Designing a minibinder against a Celeribacter SecDF P1 head subdomain-containing protein

Target sequence: MRSLFPFLFVAVLSGCTPSKPAVSFVAKDTTSLVVYSDQIKSAKLLSPEDQYTNDTHYVISITLDDEAAQEFASFSQDRVGETIDVRVCGATVVSPYLQSAIYGGMFQMTAPDQDEAKRMRSILLGKVECPQH

Starting binder, 82 residues: QLEPDNIELFVLQRVENGKRIFTFILKPKGAKGKDGVVTAESDSYEEALEKLLEKLPPEVQERVREMVENPEYIPRWVPPKQ

Predicted structure:
């Protein structure tokens, strides 16, 4: 019954390299953690109905994948009681104080208007490249 | 509508006039608008938490204390104005 033919089918999968850094966290001692767009499970614009304070205009809710969440938990745990810089496209967006480790890989950032929130979300998800100039 | 197994906790940070302000926001999961939402704020993290707890029934207080000790809250970071 058996027909042995030496045809070797190699499935060619075009592997994409990881996209550009989406967000980075920089401590005072210059230690940094870089999160790439393919490590972001979701970045959602929250509707106005989900806003609960007058100080929040537009909210981007970010969830990291499990591996990045673990790395961020370790990064934040080592730096409780410190201020870190959060950077997008090489620019510091916010410098939060870390009151405790962040284990869930979830955090939220605000933006001043809807267009900036949409742009930041697109950059985080790797759909738009950082501006070069 | 706040029950120990059906709540989300957020901790907002902002800087106003050189002062860091912490705001706790506790809401029922799936709630829309401000109904059922409890908030408290202070320039002291511990004081803001205490103010929040004072507004809650004991079983919810216990869950919130667990959440902050085993970080299940969601930080929300607000850039400075300007």

The site includes a target strand from Met106 to Thr110, neighbouring hydrophobic residues such as Val86 and Val94, and loops around Tyr52 and Tyr97. All structures and binding effects here are computed, not measured.

Problem. True or false: the R76H variant is predicted to bind less tightly than the starting design.

Solution. True, far less tightly. Arg76, on the binder's fourth strand, hydrogen-bonds to target Gln108 and packs against it and Thr110. Histidine may be too short to do the same, but the variant yields no reliable complex to inspect.

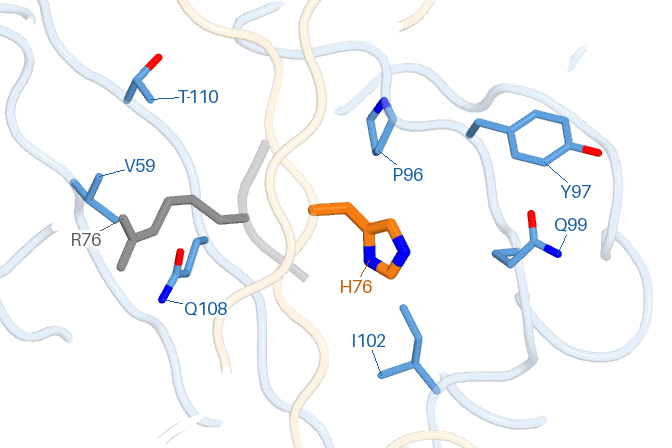
R76H near target Gln108 and Thr110, with the old side chain gray, the new one orange and target residues blue. Each close-up shows one of several predicted models, with close polar atoms joined by dashes; a bond that most other predictions lack is treated as absent in the text.

Problem. Is predicted binding lost with K34I?

Solution. Yes, it declines sharply. Binder loop residue Lys34 only grazes target Tyr52 and Asn54, and the variant's placement is uncertain. Such light contacts do not explain the loss.

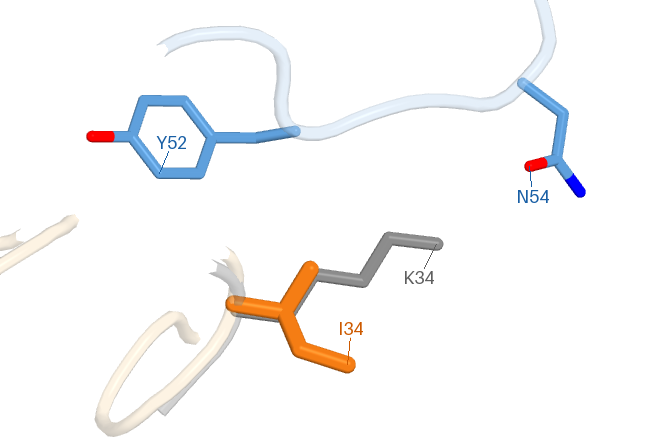
K34I overlaid on the earlier pose, with target Tyr52 and Asn54.

Problem. Could I25V give the binder a tighter predicted hold?

Solution. Yes, much tighter. On the binder's second strand, Ile25 packs against target Tyr52 and Thr53; valine, one carbon smaller, keeps only Tyr52. Binder Pro71 gains target Ser100, while binder Ile74 and Trp77 lose target Phe107 and Phe72, respectively. The binder may settle differently, though the contacts hardly explain the gain. I25V is carried forward.

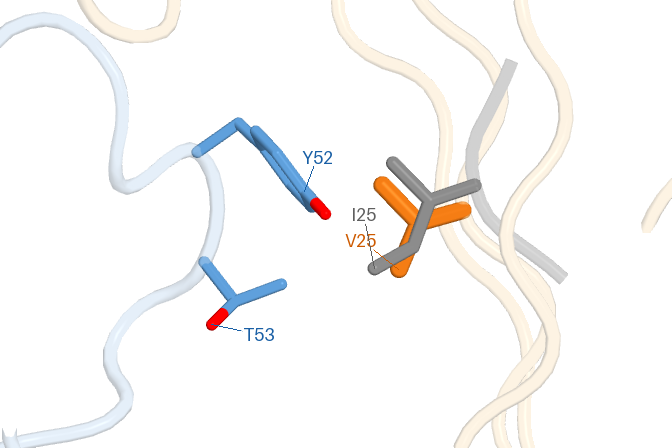
I25V beside target Tyr52 and Thr53.

Problem. True or false: the Y73H variant is predicted to bind less tightly than the best design so far.

Solution. True, by a wide margin. Binder loop residue Tyr73 hydrogen-bonds to target Ser100, which histidine scarcely reaches. Tyrosine's length probably matters, and new packing by binder Trp77 and Pro79 does not compensate.

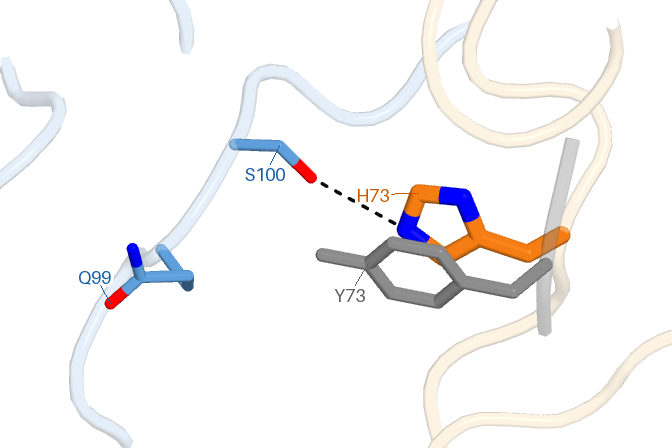
Y73H beside target Gln99 and Ser100.

Problem. Does P75L cost predicted binding?

Solution. Yes, a great deal. Pro75, on the binder's fourth strand, packs against target Ile102 and Phe107. Leucine keeps the backbone hydrogen bond to target Gln108 but loses Phe107. Binder Tyr73 gains a hydrogen bond, while Phe10, Gly33 and Trp77 lose contacts, suggesting that proline's compact, rigid ring helps seat the binder.

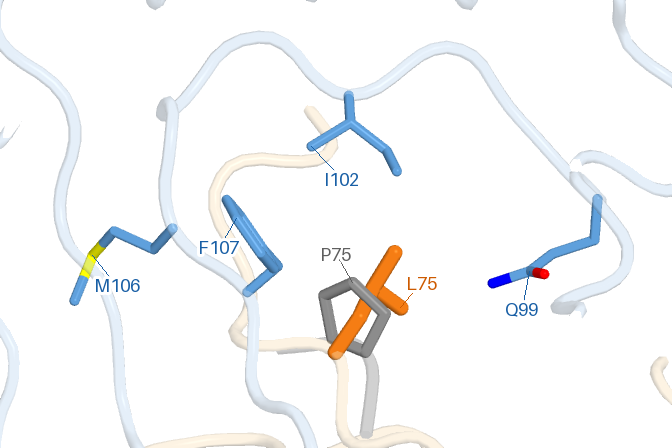
P75L among target Gln99, Ile102, Met106 and Phe107.

Problem. Could Y45M tighten the modelled grip?

Solution. No, the grip loosens. Tyr45, on the binder's helix, rests against target Gln99, and so does methionine. The contact survives, but a flat ring may support it better than a flexible chain.

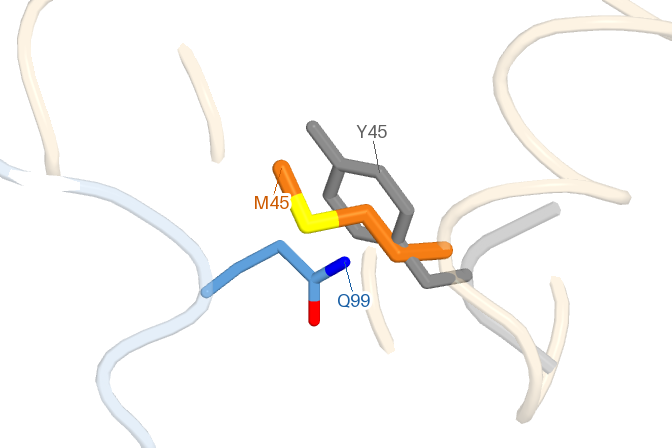
Y45M beside target Gln99.

Problem. True or false: the V25T variant is predicted to bind less tightly than the best design so far.

Solution. True, much less tightly. Threonine replaces a methyl of binder Val25, which packs on target Tyr52, with a hydroxyl. No dependable pose emerges, so the cause remains open.

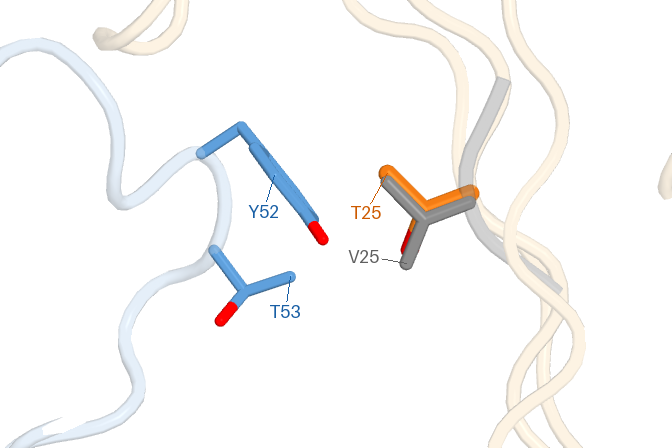
V25T overlaid on the earlier pose, with target Tyr52 and Thr53.

Problem. Is predicted binding lost with Y45K?

Solution. Yes, it falls steeply. A flexible, charged chain replaces the binder ring lying against target Gln99, and the complex cannot be modelled with confidence. Together with Y45M, this suggests that the ring matters.

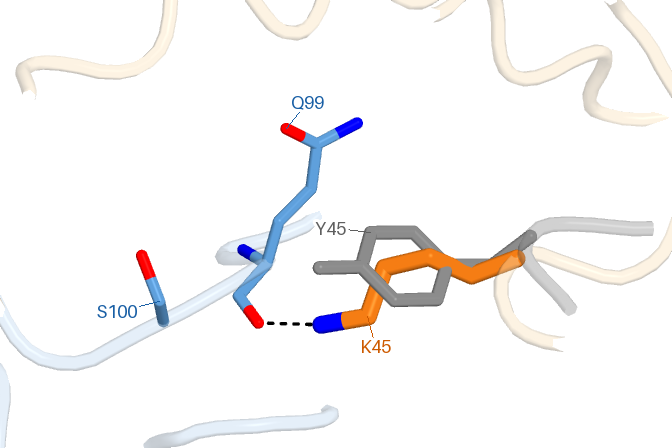
Y45K near target Gln99 and Ser100.

Problem. Could K81H give a tighter computed hold?

Solution. No, a far looser one. Lys81, in the binder's tail, brushes target His57; histidine also brushes Asp55 and Thr56. Binder Pro79 gains target Val94, but binder Gln13 loses target Pro96, and binder Trp77 loses its backbone hydrogen bond to target Thr110. Weakened strand pairing may be the cost.

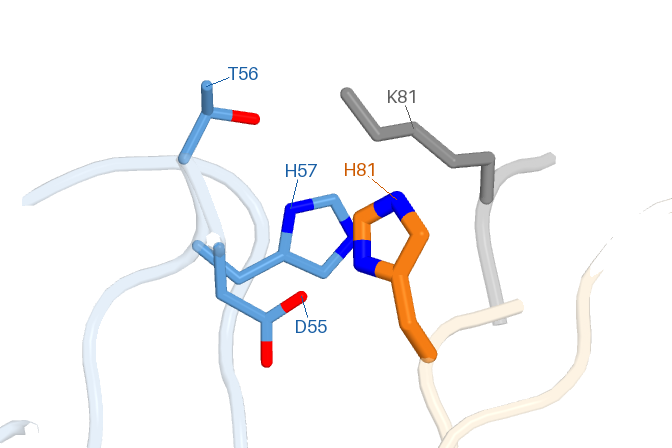
K81H near target Asp55, Thr56 and His57, with the old binder overlaid on the new pose.

Problem. True or false: K34I, now added to the Val25 design, is predicted to weaken binding.

Solution. True, greatly. In this model, binder Lys34 packs against target Tyr52 and Thr53 and hydrogen-bonds to Asn54 and the Thr53 backbone. Isoleucine's side chain cannot form such bonds and only skims the loop. The binder shifts, and its Phe10, Gly33 and Pro71 lose contacts.

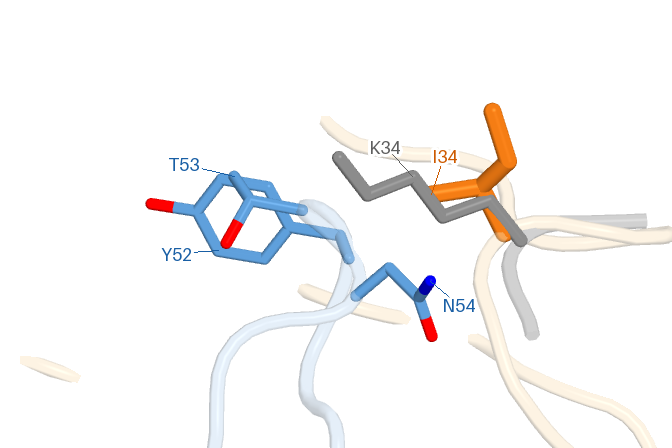
K34I near target Tyr52, Thr53 and Asn54, with the old binder overlaid on the new pose.

Problem. Does K32R give up predicted binding?

Solution. Yes, a lot. Binder loop residue Lys32 packs against target Glu49. Arginine instead forms a salt bridge with target Asp50, while binder Phe10 loses target Gln108. A new charge pair, perhaps competing with water, need not repay lost packing.

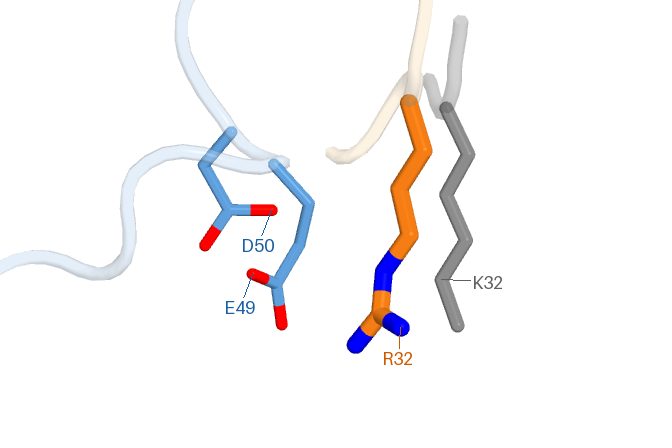
K32R near target Glu49 and Asp50, with the old binder overlaid on the new pose.

Problem. Could K34Q strengthen the predicted hold?

Solution. No, it becomes much weaker. Glutamine can hydrogen-bond, yet keeps none of binder Lys34's contacts with target Tyr52 through Asn54 steadily, and binder Val37 also loses Tyr52. Since isoleucine fares badly too, lysine's reach or charge seems important.

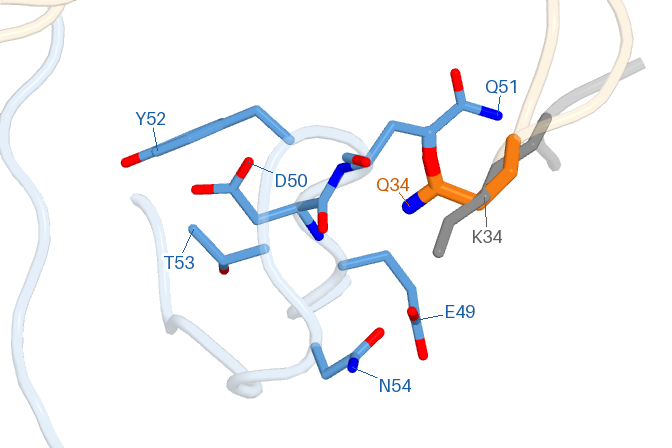
K34Q beside the target stretch from Glu49 to Asn54.

Problem. True or false: the W77F variant is predicted to bind less tightly than the best design so far.

Solution. True, far less tightly. From the binder's fourth strand, Trp77 reaches target Phe25, Val86, Val94, Pro96, Ile102 and Phe107. Phenylalanine preserves the backbone bonds to target Gln108 and Thr110 but loses Phe25 and Ile102. Its single ring probably underfills this hydrophobic pocket.

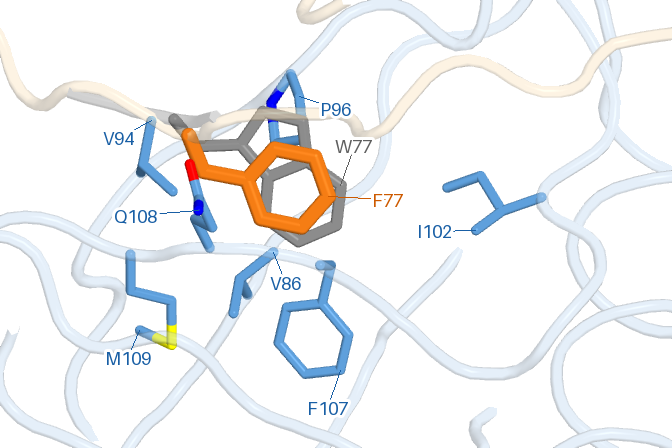
W77F among target Val86, Val94, Pro96, Ile102 and Phe107.

Problem. Is predicted binding lost with P79A?

Solution. No, it is gained. Pro79, on the binder's fourth strand, packs against target Val93 and Thr110. Alanine trades that packing for a backbone hydrogen bond to Thr110, plausibly using the amide hydrogen that proline lacks. Binder Arg76 loses Thr110, but binder Val78 gains it and target His57, and binder Trp77 regains target Phe72. P79A joins I25V in the best design so far.

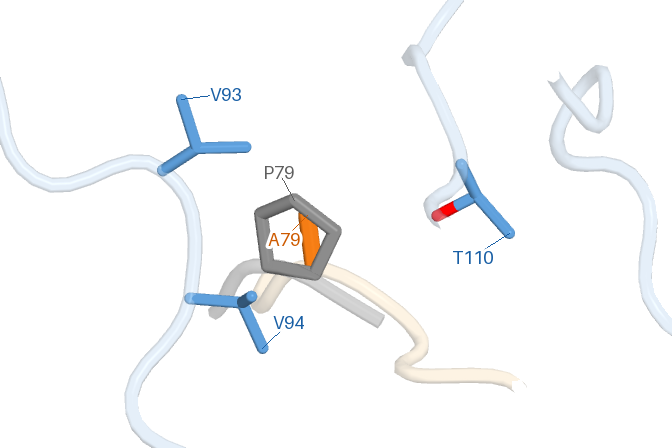
P79A beside target Val93, Val94 and Thr110.

Problem. Could V25D give a tighter modelled hold?

Solution. No, the hold stays similar. Aspartate hardly meets target Tyr52, against which binder Val25 packs. Neither that packing nor a dislike of polar groups can therefore readily explain threonine's poor showing. Valine stays.

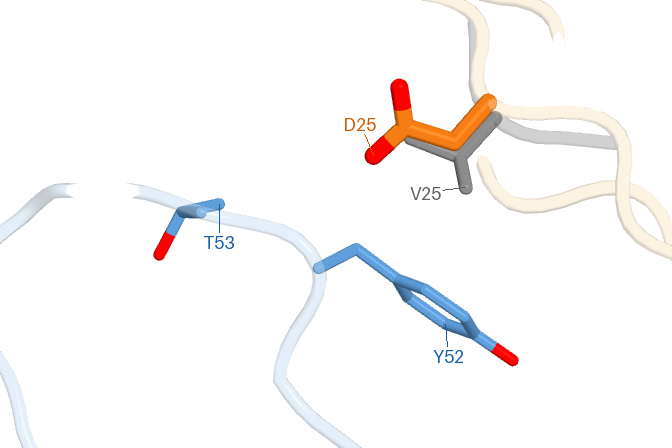
V25D beside target Tyr52 and Thr53.

Problem. True or false: the Q13N variant is predicted to bind less tightly than the best design so far.

Solution. True, markedly so. Gln13, on the binder's first strand, packs against target Pro96 and Tyr97 and hydrogen-bonds to the Tyr97 backbone. Asparagine keeps the bond but loses the packing, so glutamine's extra carbon appears to count.

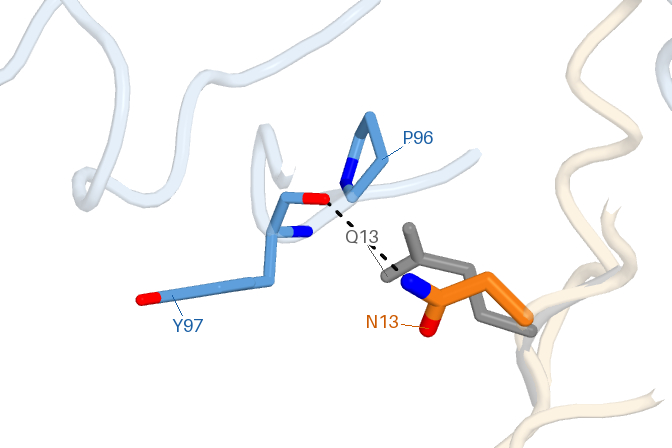
Q13N beside target Pro96 and Tyr97.

The best design overall carries I25V and P79A. It has a confidently modelled interface and is predicted to bind far better than the start.

Final sequence: QLEPDNIELFVLQRVENGKRIFTFVLKPKGAKGKDGVVTAESDSYEEALEKLLEKLPPEVQERVREMVENPEYIPRWVAPKQ

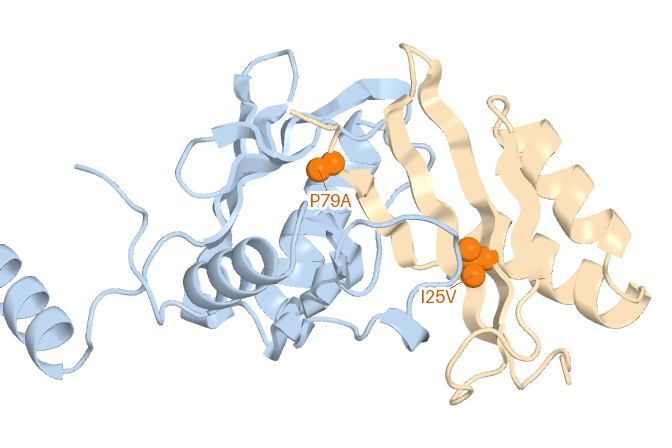
The final complex, target pale blue and binder pale orange, with the changed side chains, Val25 and Ala79, as orange spheres.

The predictions favor a binder strand paired with target Gln108 and Thr110. Along it, they favor compact proline at 75, arginine at 76 to meet Gln108, tryptophan at 77 to fill the hydrophobic pocket, and alanine at 79, whose backbone can bond to Thr110.

Against the target loop from Pro96 to Ser100, they favor binder Gln13, Tyr45 and Tyr73, offering reach, hydrogen bonds or a flat ring. Near target Tyr52, they favor lysine at binder positions 32 and 34, and valine at 25, where aspartate does about as well. Lysine is also preferred to histidine at binder position 81.

In these models, the things to avoid are shortening the anchoring side chains, disturbing the strand pairing, and assuming that a similar residue or an added salt bridge will preserve the fit.